The starting design is a nanobody that sits against helices and a loop of a YbjN domain-containing protein from Cupriavidus.

Target sequence: MNQYAEQFKDFLEKALADPELAAVAQPGQDFEADSFRCFALQTVYGTVLIDTSYGFVNSRFVSIVTFSWLRKLGEGDLQKAVVLTVYLNQHGAMTIDSDGSFQWAFGRDDAQDKELAWRVLGHLFMGIEAQLSRLTTSF

Starting nanobody: QVQLQESGGGLVQAGGSLRLSCAASGSTLSKAIAGWYRQAPGKQREFVAISGAFRSKPAGSVKGRFTISRDNAKNTVYLQMNSLEPEDTAVYYCNVFDPSGRYWGQGTQVTVSA

Here is the predicted structure of the unmutated complex.
């Protein structure tokens, strides 16, 4: 796990210890086997996998944190859909816009981190809802 | 300028029912996630239910008794509370996530007498 992904994981785990956030999302427990993923969330919408990679935004090094929602379709088939992408810079700041400013600092203030975790979860759930709209079955 | 206005609270006897409403303005609920939390005196705020356009889920402690629903034409989310118990006494807060942020109502008091 890269340095910035570790910092983001620590931020999120600390914020999710708050009872209000824990009620809708918790760190996953069994996700070390064959996986190279950094961690998982168990949410009210199901399991979300969190993967990290590297990239550049405006010639600056960034970590890319990708949230993928898992759903089981029928017997044996597990589908994975990207529902949120977060970009992290080297200064402990994040954005959800690949062209945006890194305006959301994390790991500095508990109240600010709680509000930021809520913002991340809100965008995550809206991304899952968008995937659900594509699965609506007509009868 | 997202604003949330809760209503429908009050005093009810154990075993009774109430329906809470949360009317939103400045946010379109059909494109938002809405929910309910509650806070009893001396306790931390507790999750009650959450609803998107396509999925909803109550907290385990109220499953089977409380139902969250929405009316997108009225831009309103509801909490139907049945089989109320004295332990359900709390201030109930509406909560909305949309792309611009997270918003809370001012709360409505629910009091369940034995």
């Amino acid at each position: 796990m890269n340095q910035y992904a570790e910092q983001f994981k620590d931020f999120l785990e600390k914020a999710l210890a708050d009872p209000e956030l824990a009620a809708v999302a918790q760190p996953g427990q069994d996700f070390e086997a064959d996986s190279f993923r950094c961690f998982a969330l168990q949410t009210v919408y199901g399991t979300v996998l969190i993967d990290t990679s590297y990239g550049f935004v405006n010639s600056r090094f960034v970590s890319i944190v990708t949230f993928s929602w898992l759903r089981k379709l029928g017997e044996g088939d597990l589908q994975k859909a990207v529902v949120l992408t977060v970009y992290l810079n080297q200064h402990g700041a994040m954005t959800i816009d690949s062209d945006g400013s890194f305006q959301w600092a994390f790991g500095r203030d508990d109240a600010q981190d709680k509000e930021l975790a809520w913002r991340v979860l809100g965008h995550l759930f809206m991304g899952i809802e968008a995937q659900l709209s594509r699965l609506t079955t007509s009868f | 300028q997202v604003q949330l206005q809760e209503s429908g609270g009050g005093l009810v006897q154990a075993g009774g029912s109430l329906r809470l409403s949360c009317a939103a303005s400045g946010s379109t609920l059909s494109k938002a996630i809405a929910g309910w939390y509650r806070q009893a005196p001396g306790k931390q705020r507790e999750f009650v239910a959450i609803s998107g356009a396509f999925r909803s889920k109550p907290a385990g402690s109220v499953k089977g008794r409380f139902t969250i629903s929405r009316d997108n034409a009225k831009n309103t989310v509801y909490l139907q509370m049945n089989s109320l118990e004295p332990e359900d006494t709390a201030v109930y807060y509406c909560n909305v996530f949309d792309p611009s942020g997270r918003y809370w109502g001012q709360g409505t008091q629910v009091t369940v007498s034995a």

Numbering is sequential along each chain, without an antibody scheme. The nanobody's CDR1 rests on target F125 and M126, its CDR2 spans target Y45 and E129, its CDR3 covers target W118, and its framework meets target E20, A23 and V24. All structures and binding effects here are computed, and none has been tested experimentally.

Each variant edits the parent sequence, the best design so far. Edited positions belong to the nanobody, and the residues they touch belong to the target.

## Variant 1

Problem: I33 lies against F125, M126 and E129, G52 grazes Y45 and E129, and A53's backbone hydrogen-bonds to E129. What follows from I to V at position 33, G to R at 52 and A to H at 53?

Solution: The modelled interaction gets much weaker, and the parent stays. No reliable pose emerges; arginine may not fit where glycine sat.

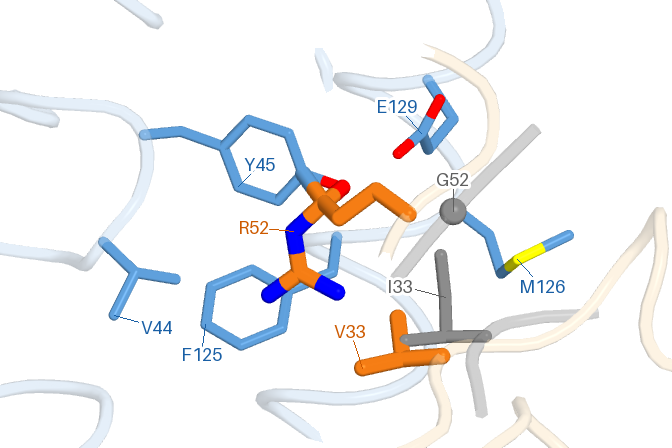
I to V at 33 and G to R at 52 (old side chains gray, new orange), near target Y45, F125 and E129 (blue). Here and below, any dashes link polar atoms that lie close in one sampled model; the discussion ignores those that don't recur across predictions.

## Variant 2

Problem: S51 and G52 skim Y45, while F54 covers E129, L132 and S133. What about S to L at position 51, G to Y at 52 and F to R at 54?

Solution: Predicted binding weakens sharply, so the edits are dropped. The pose is uncertain, but crowding at 52 or losing the ring at 54 could contribute.

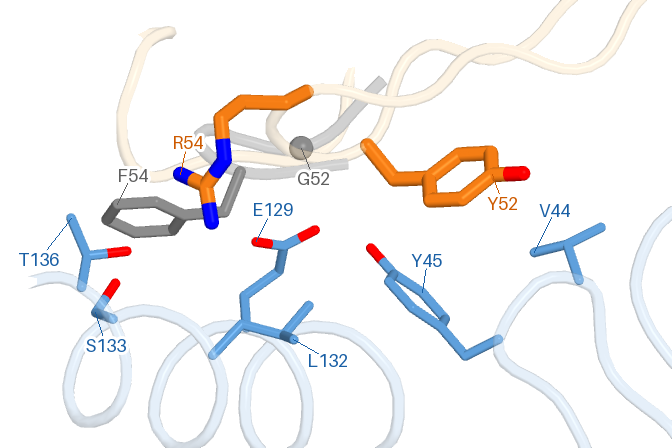
F to R at 54 and G to Y at 52, near target Y45, E129 and L132.

## Variant 3

Problem: A53 and R55 hydrogen-bond to E129 through their backbones, R55 also meets Y45 and L132, and D98 grazes M126. How do A to F at position 53, R to F at 55 and D to F at 98 fare?

Solution: The modelled interaction is about unchanged, and the parent stays. F53 keeps its backbone bond and F55 rests on V44 and Y45, suggesting that arginine is dispensable at 55.

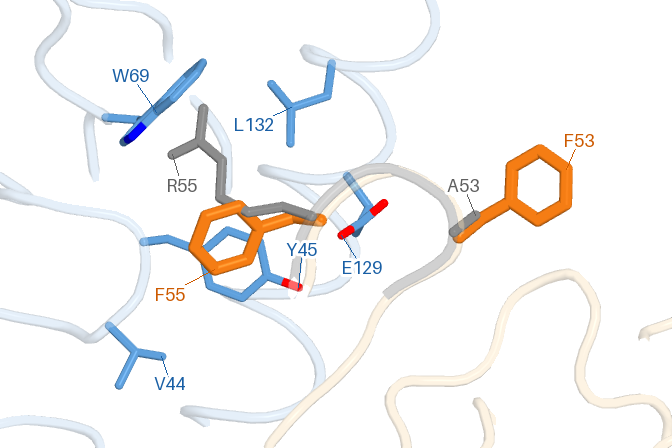
R to F at 55 and A to F at 53, near target V44, Y45 and E129.

## Variant 4

Problem: I33 contacts F125 and M126, while G52 and R55 border Y45. What happens with I to Y at position 33, G to H at 52 and R to I at 55?

Solution: These edits are predicted to weaken binding greatly and are discarded. No dependable pose remains, perhaps because the new rings lack room.

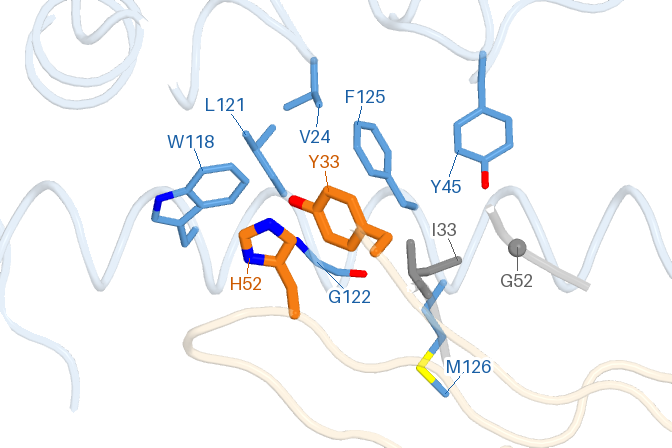
I to Y at 33 and G to H at 52, near target Y45, F125 and M126.

## Variant 5

Problem: R55 hydrogen-bonds to Y45's backbone, and P99 leans on M126. What do R to L at position 55 and P to R at 99 do?

Solution: The modelled interaction gets stronger, making this the parent sequence. L55 lies on V44 and Y45, and R99 still meets M126. Leucine plausibly suits that hydrophobic loop, though either edit could be responsible.

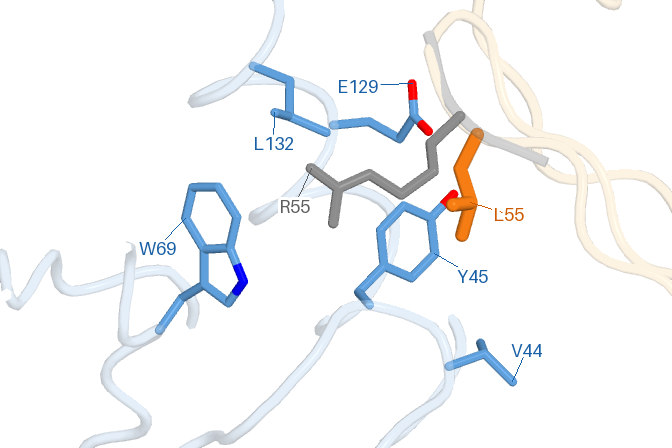
R to L at 55, near target V44 and Y45.

## Variant 6

Problem: D98 brushes M126, while R102 touches W118 and forms a salt bridge with E115. What follows from D to M at position 98 and R to N at 102?

Solution: Predicted binding holds roughly level, so the parent stays. The salt bridge disappears, perhaps offset as nanobody I33 and L55 gain contact with target M126 and L132, respectively.

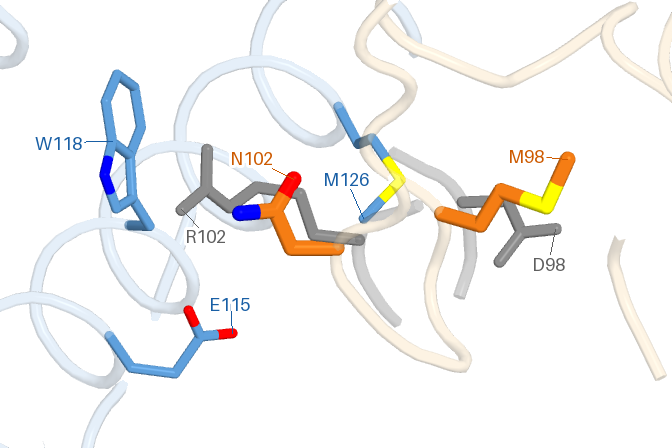
R to N at 102 and D to M at 98, near target E115, W118 and M126.

## Variant 7

Problem: K31 grazes M126, L55 meets V44 and Y45, and F97 covers R119, G122, H123 and M126. What about K to V at position 31, L to M at 55 and F to Q at 97?

Solution: Together they are predicted to strengthen binding, and all carry forward. M55 keeps the loop contacts, Q97 hydrogen-bonds to R119's backbone, and nanobody F47 gains target E20. No edit can be credited alone.

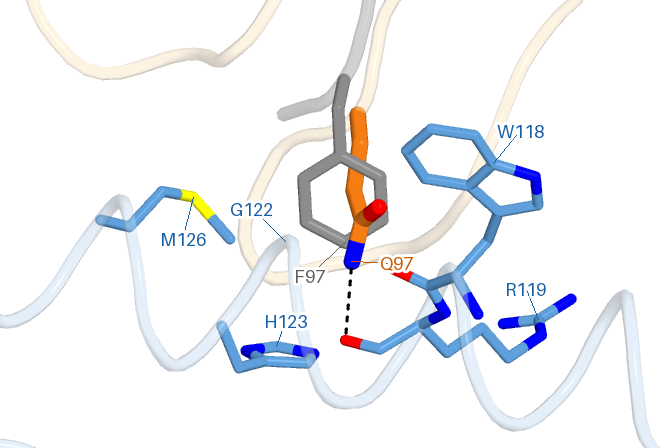
F to Q at 97, near target R119, G122 and M126.

## Variant 8

Problem: V31 skims M126, Q97 bonds to R119, and R102 pairs with E115. How do V to K at position 31, Q to F at 97 and R to N at 102 fare?

Solution: The modelled interaction gets stronger, giving a new parent sequence. F97 now lies across W118, L121, G122 and F125, and N102 touches W118. The shorter residue at 102 may help the ring settle into this hydrophobic patch.

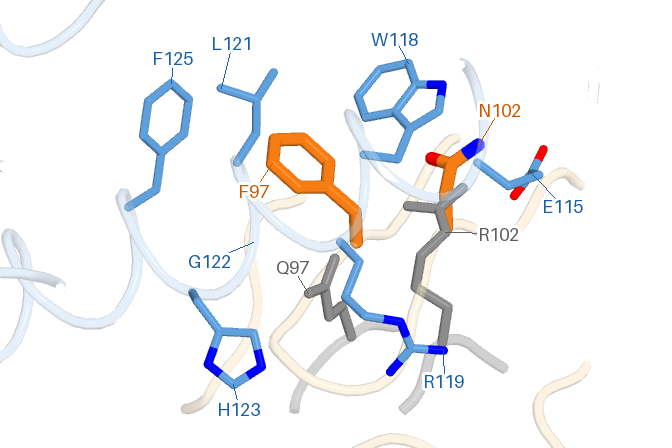
Q to F at 97 and R to N at 102, near target W118, L121 and F125.

## Variant 9

Problem: D98 grazes G122, R99's backbone bonds to R119 and H123, and N102 meets W118. What happens with D to Q at position 98, R to Y at 99 and N to F at 102?

Solution: Predicted binding weakens, and the parent stays. Y99 touches H123 and M126 but lacks both backbone bonds, and nanobody S100 loses its bond to target R119, probably loosening CDR3.

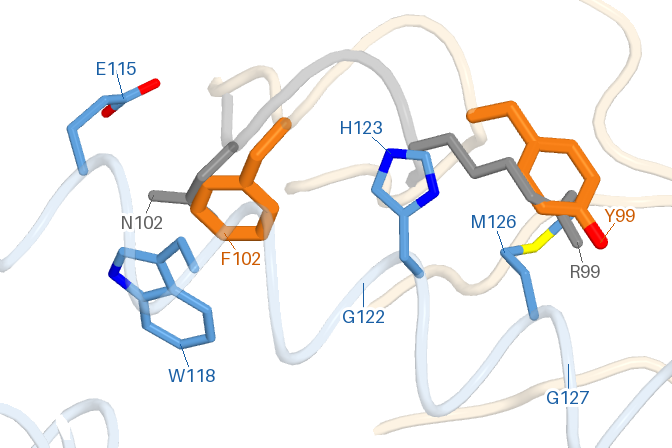
R to Y at 99 and N to F at 102, near target W118, H123 and M126.

## Variant 10

Problem: F97 reaches L121 and F125, R99 bonds to R119 and H123, and N102 touches W118. What do F to L at position 97, R to F at 99 and N to Y at 102 do?

Solution: They weaken the modelled interaction and are dropped. The smaller L97 misses L121 and F125, and F99 lacks the R119 bond; either loss may matter.

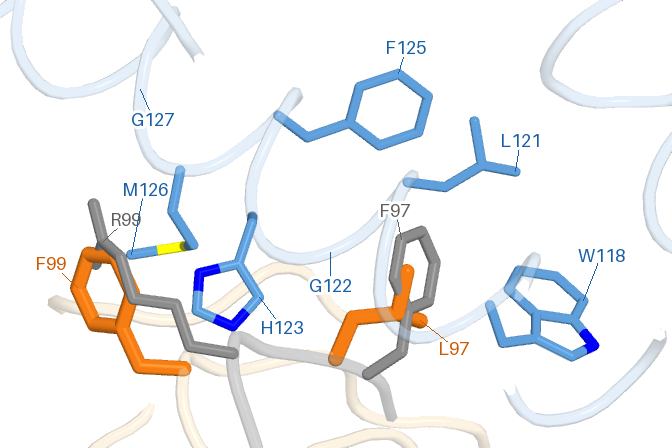
F to L at 97 and R to F at 99, near target L121, H123 and F125.

## Variant 11

Problem: M55 rests on V44 and Y45, and N102 on W118. What about M to I at position 55 and N to H at 102?

Solution: The pair is predicted to weaken binding, so the parent stays. Branched I55 trades V44 for L132 and E129, while nanobody F97 leaves target L121 and F125, suggesting a poorer overall fit.

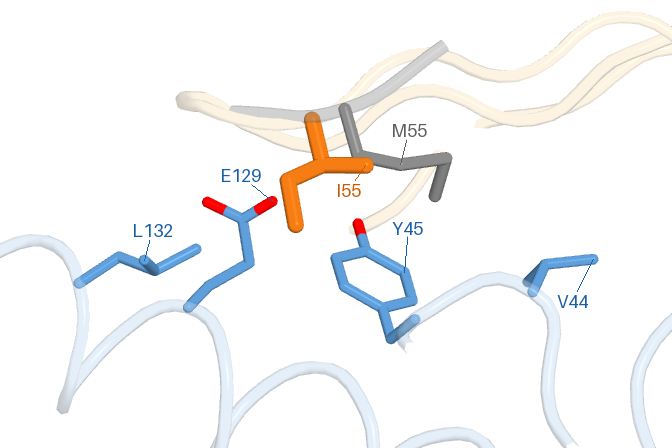
M to I at 55, near target V44, Y45 and L132.

## Variant 12

Problem: F54 covers E129, L132, S133 and T136, P58 has no lasting contact, and N102 meets W118. What follows from F to R at position 54, P to Y at 58 and N to I at 102?

Solution: The modelled interaction gets far weaker, and nothing carries forward. R54 keeps the backbone bond to E129 but loses packing there and on T136. Arginine may replace the flat ring poorly, though the other edits could contribute.

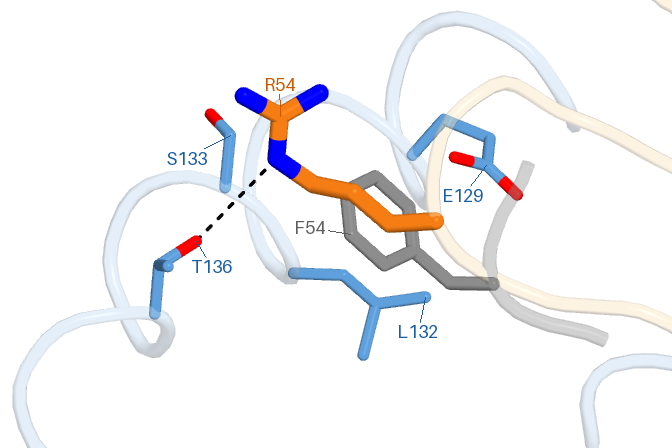
F to R at 54, near target E129, L132 and T136.

## Variant 13

Problem: I33 meets Y45, F125 and M126, and F97 spans W118, L121, G122 and F125. How do I to L at position 33 and F to S at 97 fare?

Solution: Much weaker binding is predicted, and the parent stays. No trustworthy pose emerges, possibly because both edits disturb the packing around target F125.

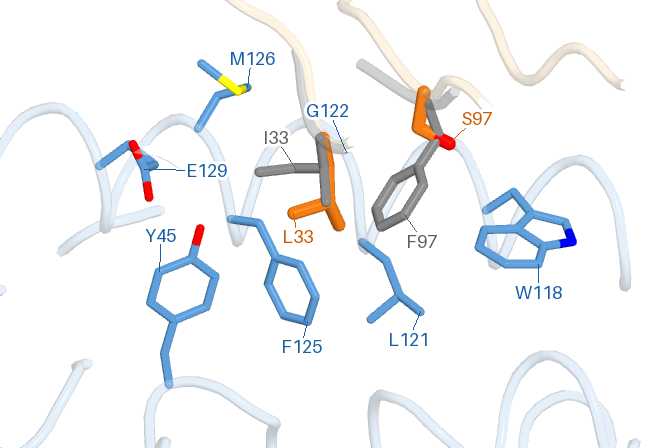
I to L at 33 and F to S at 97, overlaid on the parent's pose near target W118, F125 and M126.

## Variant 14

Problem: F54 lies along the helix from E129 to T136, and D98 brushes G122. What happens with F to Y at position 54 and D to W at 98?

Solution: The modelled interaction gets weaker, so neither is kept. Y54 adds a hydrogen bond to S133, but nanobody I33 loses target M126, and nanobody F97 loses target L121 and F125. The lost packing probably outweighs the bond.

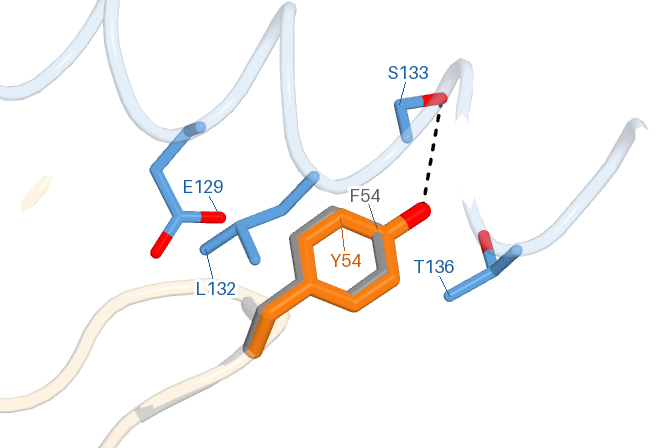
F to Y at 54, near target E129 and S133.

## Variant 15

Problem: K31 grazes M126, R99 lies against H123 and M126, and N102 touches W118. What do K to M at position 31, R to S at 99 and N to L at 102 do?

Solution: They are predicted to weaken binding, and the parent stays. S99 keeps both backbone bonds but misses M126, so side-chain reach may matter here.

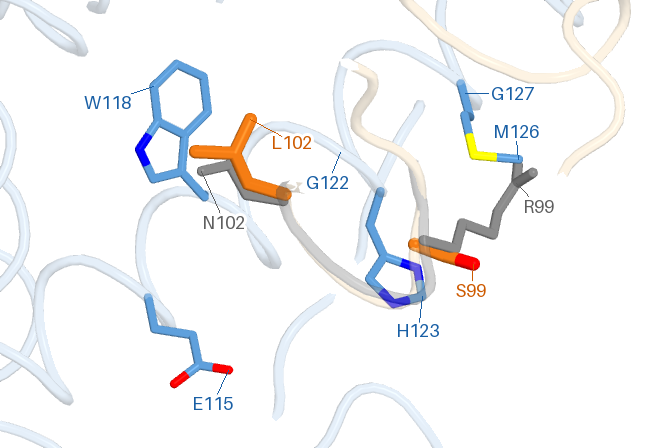
R to S at 99 and N to L at 102, near target W118, H123 and M126.

## Variant 16

Problem: G52 skims Y45 and E129, while F97 and N102 share W118. What about G to Y at position 52, F to H at 97 and N to M at 102?

Solution: The modelled interaction weakens greatly, and the edits are discarded. Without a reliable pose, crowding at 52 and a more polar ring at 97 are only possible causes.

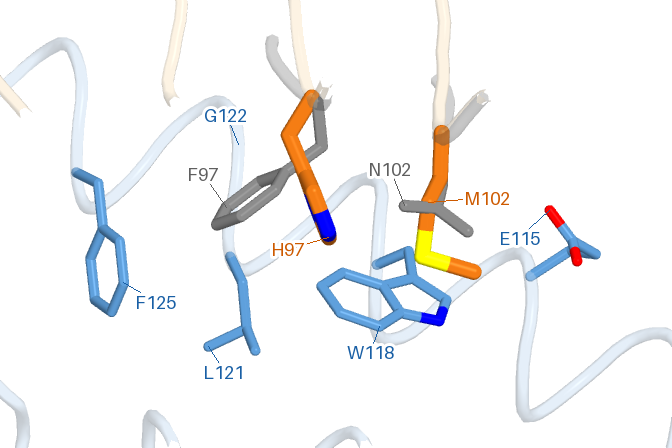
F to H at 97 and N to M at 102, overlaid on the parent's pose near target W118, L121 and F125.

## What the target wants

Variant 8 is the best overall, with a confidently modelled interface and much stronger predicted binding than the start. It carries R to M at position 55, P to R at 99 and R to N at 102.

Final nanobody: QVQLQESGGGLVQAGGSLRLSCAASGSTLSKAIAGWYRQAPGKQREFVAISGAFMSKPAGSVKGRFTISRDNAKNTVYLQMNSLEPEDTAVYYCNVFDRSGNYWGQGTQVTVSA

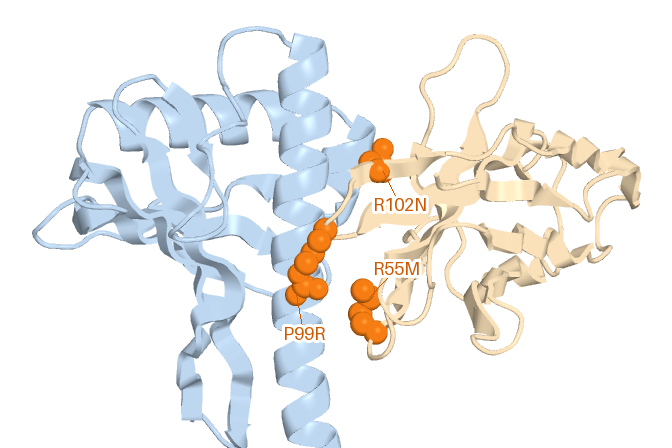
The final complex, with the target pale blue, the nanobody pale orange and side chains that differ from the start as orange spheres.

The predictions favor a hydrophobic center, with nanobody I33 and F97 around target F125, nanobody F54 along target E129 to T136, and a flexible nonpolar residue at 55 against target V44 and Y45. Around it, they favor arginine at 99, reaching M126 while its backbone bonds to R119 and H123, and a compact polar residue at 102 beside W118. Framework Y37 and R45 hold target E20.

Because the edits come in groups, individual preferences remain inferences. The predictions argue against bulky replacements for G52, changes to I33, arginine at 54, and combinations that pull nanobody F97 away from target L121 and F125.